# Fitting a nanobody to an excisionase-family protein

The starting design is a nanobody modelled against its target, an excisionase-family DNA-binding domain protein from Eubacteriales.

Target: MDCKEIREMYKLMFAEYPDIVTVKDLQTMLGISRHAAYDLLGEGEISCIRLGNAYKIPKINVINYVLKSPCGQTRVSA

Starting nanobody: EVQLVESGGGVVQPGGSLRLSCAASGFTEIIITMYWYRQAAGIERELIASINLGGGAGYVDSVKGRFTISRDNSENTMYLQMNSLRAEDTGLYYCTALARRRISSRSYSFDFYWGQGTLVTVSS

A model of the two together, with the target as the first chain:
Amino acid sequence: MDCKEIREMYKLMFAEYPDIVTVKDLQTMLGISRHAAYDLLGEGEISCIRLGNAYKIPKINVINYVLKSPCGQTRVSA
Amino acid sequence: EVQLVESGGGVVQPGGSLRLSCAASGFTEIIITMYWYRQAAGIERELIASINLGGGAGYVDSVKGRFTISRDNSENTMYLQMNSLRAEDTGLYYCTALARRRISSRSYSFDFYWGQGTLVTVSS
């Protein structure tokens, strides 16, 4: 996907989620296990704020993690 | 081979309804989000709806309340129910998919796929 297409998808990507998401939301957003979600957060791959026992994960950081893939990787379905 | 194939486009009168389908085949990756775009003549392509793995949906204001996106994960198929159609809804409707693949025990790759589009014409 080129950079224009990525920016267009950014506007609606995860639009149903609030600006701050939970670990469970992260699992659904990326289709990953709870263990994988905690690994991403613990390794700092997705920046978050820990407030007490809860993770506060800015949705924008999840989107940026997905979109940090190189611009210009686009596949056309035949 | 990976394919996204749209169907269900056609000609309909204002106020009418259409249901679009997008069949995804050949994917070995997990499709985490699917989207509908549309493009009218002379206008830039517009992202209009999205649906995630859990069934949560997002819409732009111009279609909210009139269009409903849904997906059947067991069939890798997405649908767009379009009601109360207007002339400005005329255009080529594209299906897209965001797919996730594990590259190692701790890393993922994300790829975007595009269909070829299905034409919707709303005219009297």

Every structure and effect here is a computer prediction, with no binding measured. Numbering is sequential along each chain.

The binder's CDR3 lays L98, Y108 and F110 against target L30, I32, Y65 and V66. Its CDR2 reaches target E16, while CDR1 and framework residues meet the helix carrying target M9 and L12. Each mutant is built from the current lead, the best binder so far, and its substitutions carry forward only if it improves on that lead.

## The hydrophobic surface and its edges

Problem: How would Y108→R with F110→L change the interaction with the target?

Solution: It would greatly weaken predicted binding. Binder Y108 rests on target I32, and binder F110 on target L30, Y65 and V66. The mutant has no reliable placement. A charge and a smaller side chain probably cover this nonpolar patch poorly.

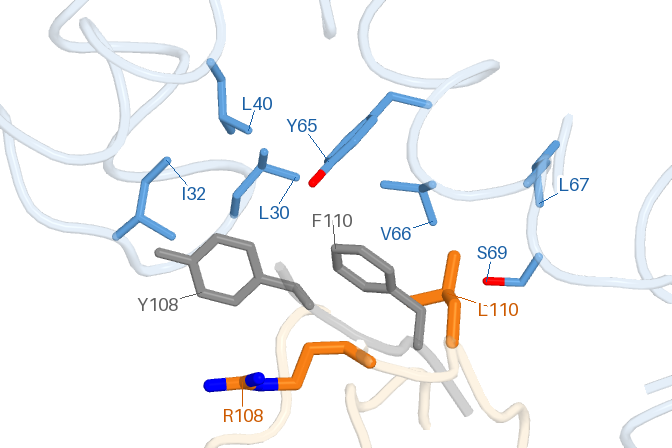
Y108→R and F110→L are overlaid on the earlier pose near target L30, I32, Y65 and V66, with old side chains gray, new ones orange and target residues blue. The close-ups each come from a single predicted structure, whose polar contacts are dashed; some don't hold up in repeat predictions, and the text doesn't count them.

Problem: Would you expect T33→I with Y35→W to loosen the binder's hold?

Solution: No, the predicted hold is about the same. In a shifted pose, binder I33 meets target M13 and F14, while binder W35 keeps target M9 and adds M13. The extra packing brings no clear benefit, so neither substitution stays.

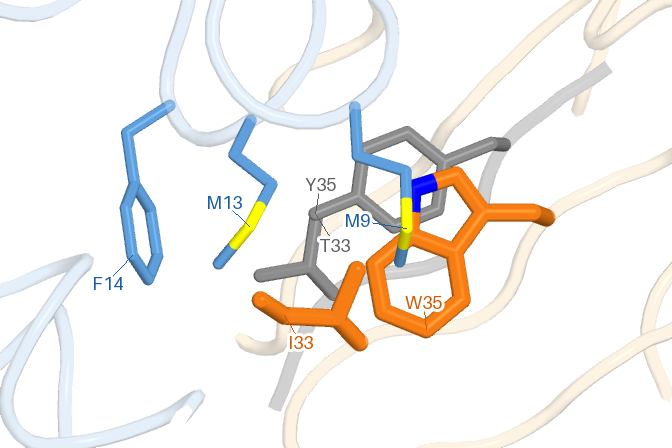
T33→I and Y35→W appear with target M9, M13 and F14.

Problem: True or false: I32→T, R100→I and R106→K together change binding very little.

Solution: False; predicted binding deteriorates. In the lead, binder I32 touches target L30, binder R100 hydrogen-bonds to the backbone of target L30 and G31, and binder R106 pairs with target E43. Isoleucine's side chain cannot donate hydrogen bonds, but the mutant's pose is uncertain and any of the three could be responsible.

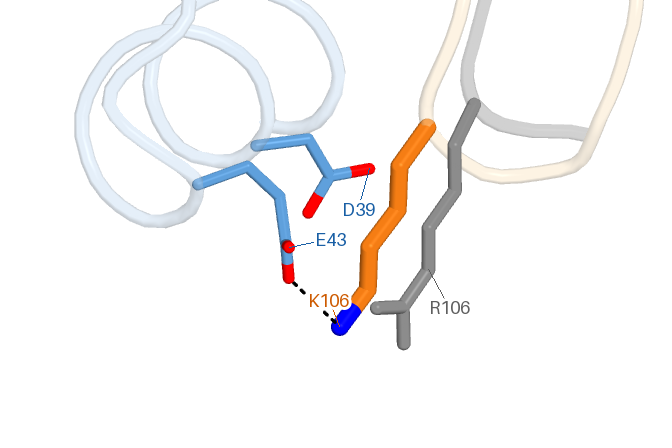
R106→K appears with target D39 and E43.

Problem: Can you tell how binding shifts, if at all, with S50→K and D111→W?

Solution: It shifts downward in the prediction, with no dependable pose. Binder S50 hydrogen-bonds to the backbone of target L12, where a long lysine may not fit. Binder D111 only grazes target R75.

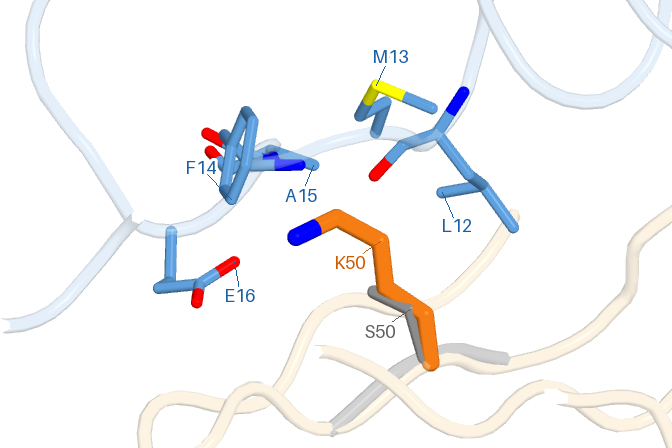
S50→K is overlaid on the earlier pose beside target L12 through E16.

## CDR2 and the middle of CDR3

Problem: How would N52→S with R106→S change the interaction?

Solution: It would strengthen predicted binding, making this mutant the current lead. Binder S52 keeps the hydrogen bond to target E16, and binder S106 replaces a salt bridge to target E43 with a hydrogen bond. Smaller side chains may let the surfaces settle together: binder I32, E44 and Y108 gain contacts with target V66, K4 and Y65, respectively.

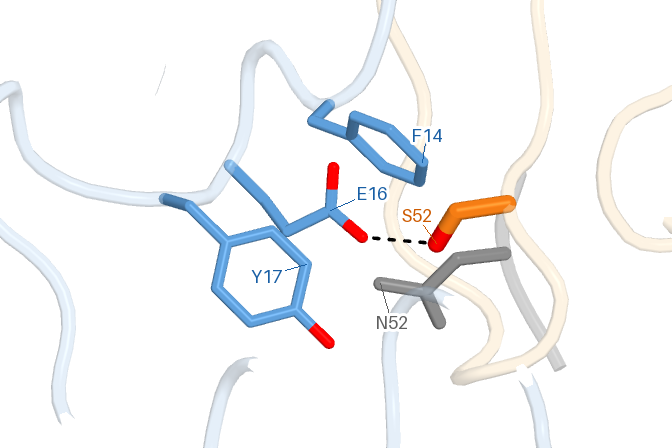
N52→S appears with target F14, E16 and Y17.

Problem: Would you expect S104→G with S105→P to loosen the hold?

Solution: No, the modelled hold is essentially unchanged, and the lead stays. Binder S105 only brushes target D39, and neither new residue makes a lasting contact.

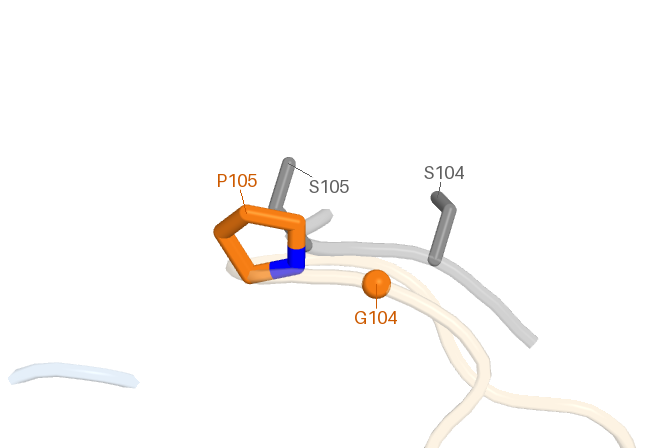
S104→G and S105→P appear with no target residue close enough to draw.

Problem: True or false: R102→S, S104→G and S105→P together change binding very little.

Solution: False; predicted binding improves, and all three join the lead. Only R102→S distinguishes this from the previous mutant, so it makes the difference in this setting, despite having no steady contact itself. The effect may come through loop shape, since binder S106 leaves target E43 to sit against target A36 and hydrogen-bond to D39. A salt bridge to target R75 and a hydrogen bond to target Y65 are lost.

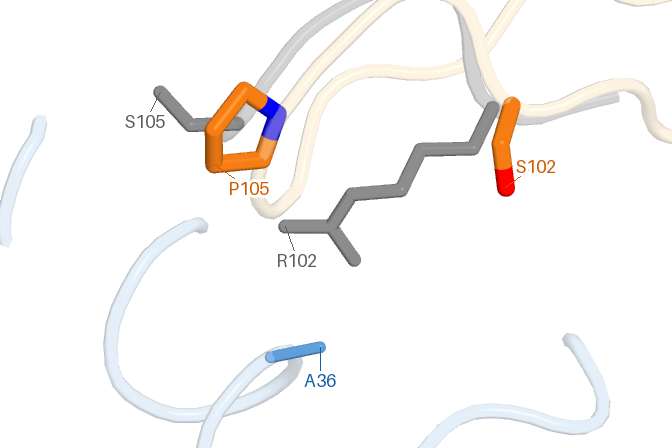
R102→S and S105→P appear with target A36.

Problem: How does binding shift, if at all, with S52→G and Y59→R?

Solution: Predicted binding shifts downward, and the binder sits differently. Glycine gives up binder S52's hydrogen bond to target E16 and its packing against target F14, while binder R59 finds no partner. Losing that anchor is a plausible cause.

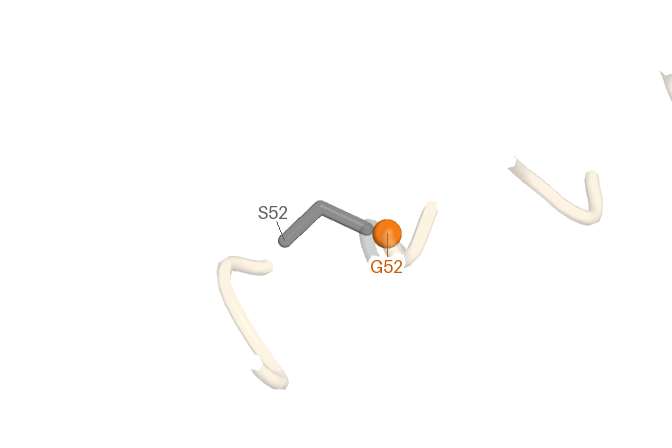
S52→G is shown with the old binder laid onto the new pose and no target residue close enough to draw.

## CDR3 and the neighbouring loops

Problem: How would G56→E, S106→Y and F110→T change the interaction?

Solution: They would sharply weaken predicted binding, leaving no trustworthy pose. Binder G56's backbone bonds to target E16, which a glutamate might repel. Tyrosine may crowd target A36 and D39, and threonine removes the ring lying against target Y65 and V66.

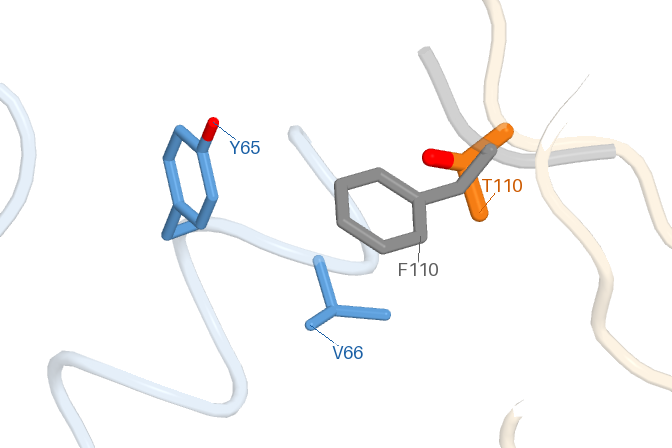
F110→T is overlaid on the earlier pose beside target Y65 and V66.

Problem: Would you expect T33→F with F112→V to loosen the hold?

Solution: Yes, the predicted hold loosens. Binder F33 gains packing against target M13 and F14, but binder V112 keeps only target M1 and loses M9. Valine may be too short for this spot.

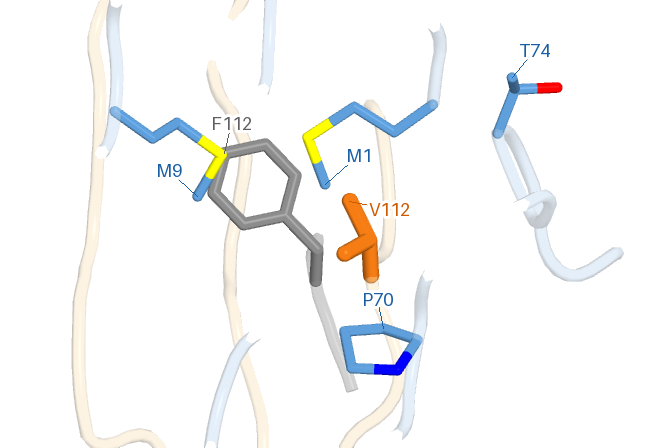
F112→V appears with target M1, M9, P70 and T74.

Problem: True or false: L53→I, S106→R and Y108→F together change binding very little.

Solution: False; predicted binding deteriorates greatly. Binder R106 forms a salt bridge with target D39, binder F108 keeps target I32 and L40, and binder position 53 stays marginal. The pose shifts and binder I32 leaves target V66, but the contacts do not explain so large a drop.

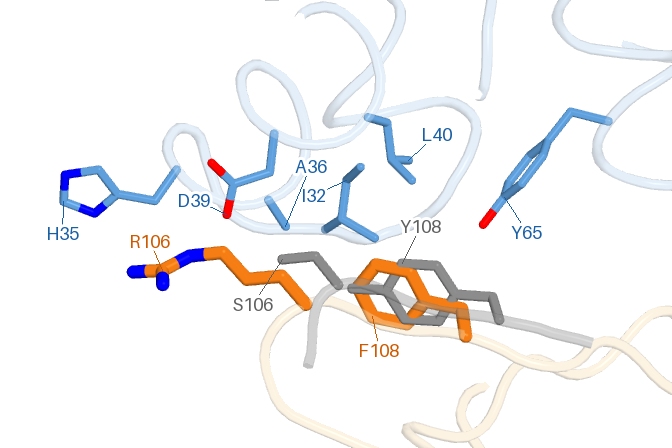
S106→R and Y108→F appear with target I32, H35, A36, D39 and L40.

Problem: Can you tell how binding shifts, if at all, with Y35→Q, G56→D and S106→T?

Solution: It is predicted to shift downward. Binder Q35 trades packing against target M9 for a hydrogen bond to target E16, binder D56 loses E16, and binder T106 touches target D39 without bonding to it. The shifted pose brings binder Y37 onto target L12 but breaks salt bridges to target K4 and E5, apparently a poor exchange.

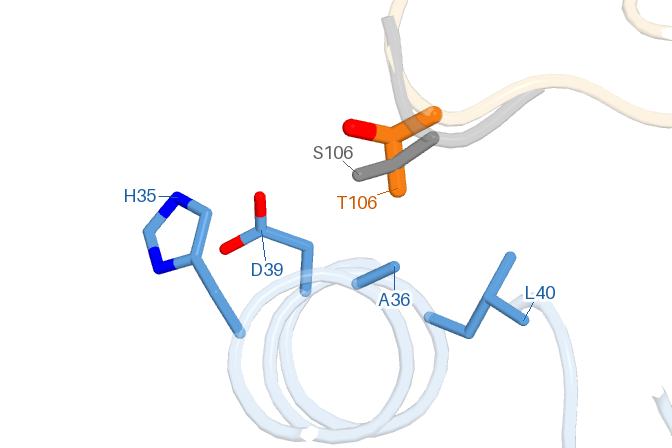
S106→T appears with target H35, A36, D39 and L40.

Problem: How would R100→M with S106→N change the interaction?

Solution: It would weaken predicted binding severely, and the mutant cannot be placed with confidence. Methionine cannot reproduce arginine's hydrogen bonds to the backbone of target L30 and G31. Asparagine may also fit less neatly than serine against target A36 and D39.

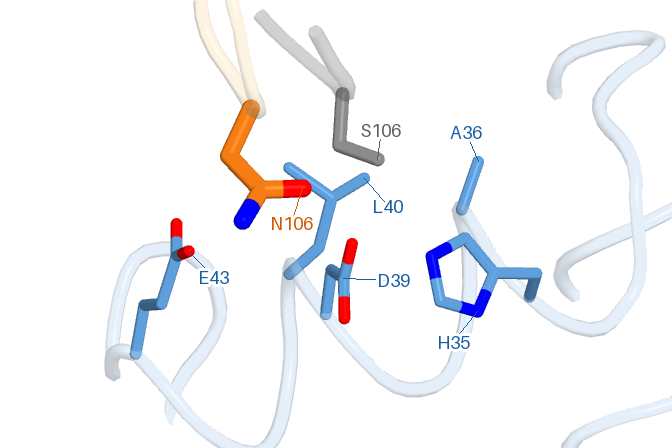
S106→N is overlaid on the earlier pose near target A36, D39 and E43.

## The acidic patches on the target

Problem: Would you expect L53→N with G56→R to loosen the hold?

Solution: Yes, the computed hold loosens. Binder R56 reaches target Y17 and pairs with target D25, but in a different pose and without the backbone bond to target E16. Binder N53 loses leucine's light touch on target T28 through G31. The new salt bridge seemingly does not repay the rearrangement.

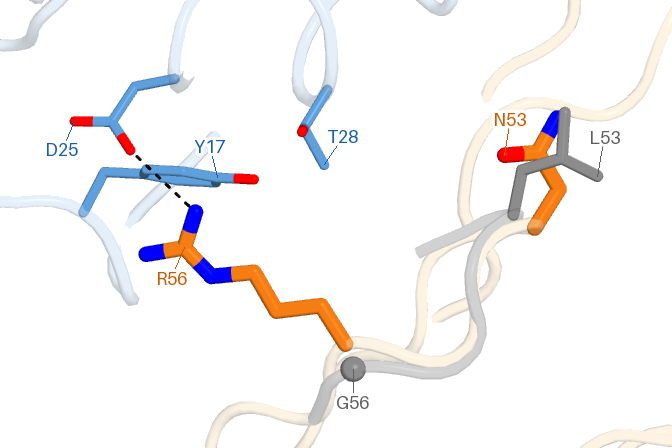
L53→N and G56→R appear near target Y17, D25 and T28, with the old binder laid onto the new pose.

Problem: True or false: S106→R with Y108→P changes binding very little.

Solution: False; predicted binding deteriorates sharply. In a shifted pose, binder position 106 lets go of target A36 and D39, and binder P108 touches target Y65 instead of I32 and L40. Proline removes the aromatic ring and may also distort the loop.

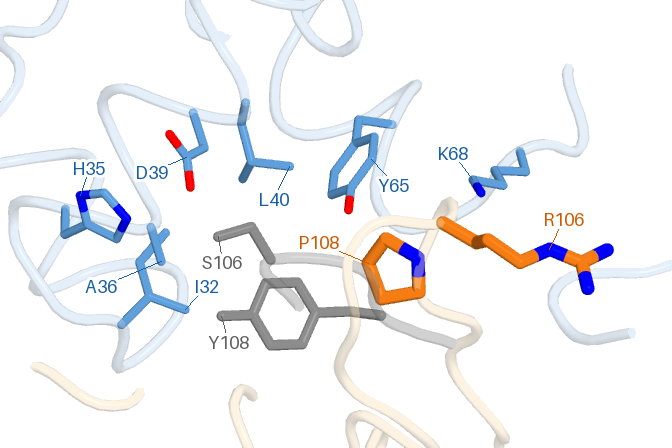
S106→R and Y108→P appear with target I32, A36, D39, L40 and Y65.

Problem: How does binding shift, if at all, with G54→R and L98→I?

Solution: Predicted binding shifts upward, and both substitutions join the lead. Where glycine only skims target T28, binder R54 forms a salt bridge with target E16 and both packs against and hydrogen-bonds to target Y17. Binder I98 retains target V66, and binder T33 settles onto target F14. Arginine's charge and length seem well suited here, though its effect is not isolated.

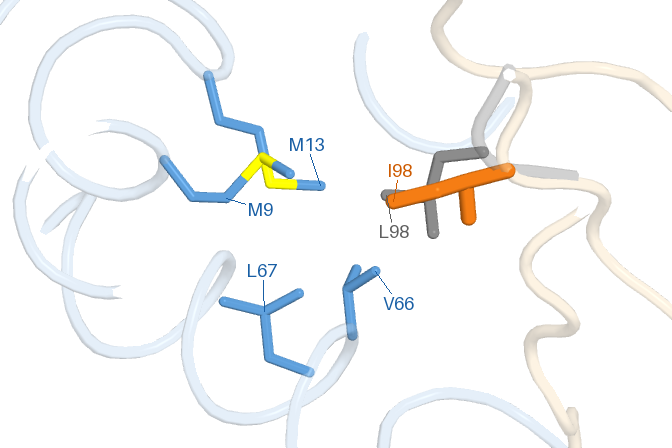
L98→I appears with target M9, M13, V66 and L67.

Problem: How would R54→G, I98→L and S106→R change the interaction?

Solution: They would greatly weaken predicted binding. The reversions remove binder position 54's contacts with target E16 and Y17, and binder T33 slips off target F14. New salt bridges, from binder R106 to target E43 and binder D111 to target R75, evidently do not compensate.

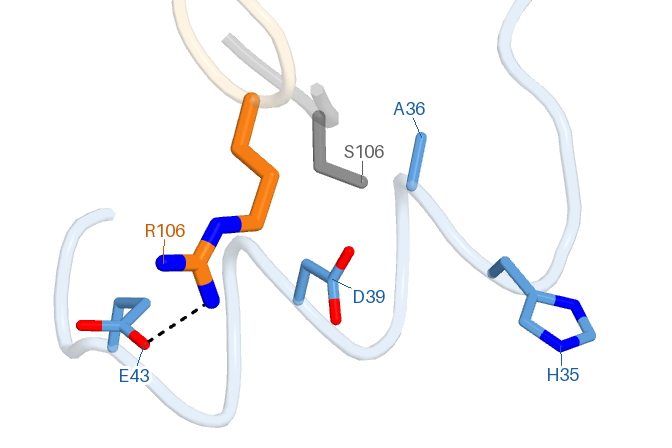
S106→R appears with target H35, A36, D39 and E43.

## The whole interface

The best design carries N52→S, G54→R, L98→I, R102→S, S104→G, S105→P and R106→S. It is predicted to bind far better than the start, with a confidently modelled interface.

Final nanobody: EVQLVESGGGVVQPGGSLRLSCAASGFTEIIITMYWYRQAAGIERELIASISLRGGAGYVDSVKGRFTISRDNSENTMYLQMNSLRAEDTGLYYCTAIARRSIGPSSYSFDFYWGQGTLVTVSS

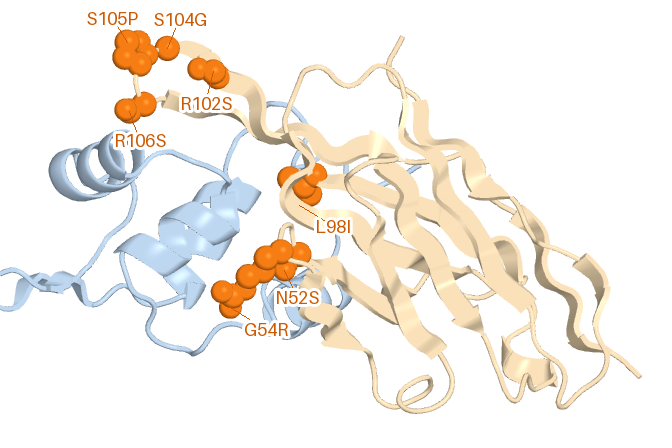
The final complex shows the target in pale blue and the binder in pale orange, with side chains that differ from the start as orange spheres.

The predictions favor broad hydrophobic coverage: aromatic binder Y108 on target I32, A36 and L40, binder F110 on target L30, Y65 and V66, and binder Y35 and F112 on target M9. Aliphatic binder I32, L47 and I98 fill out that surface.

Around it, they favor binder arginines at 45, 54 and 100, facing target E5, E16 and the L30–G31 backbone, respectively. Small serines at binder 50, 52 and 106 supply hydrogen bonds to target L12, E16 and D39.

They disfavor mutants that shrink the aromatics, replace binder R100, put a charge at binder 56 or enlarge binder S106, although each of these changes comes with other substitutions. Extra packing or a new salt bridge is no guarantee of better predicted binding, especially when the pose moves.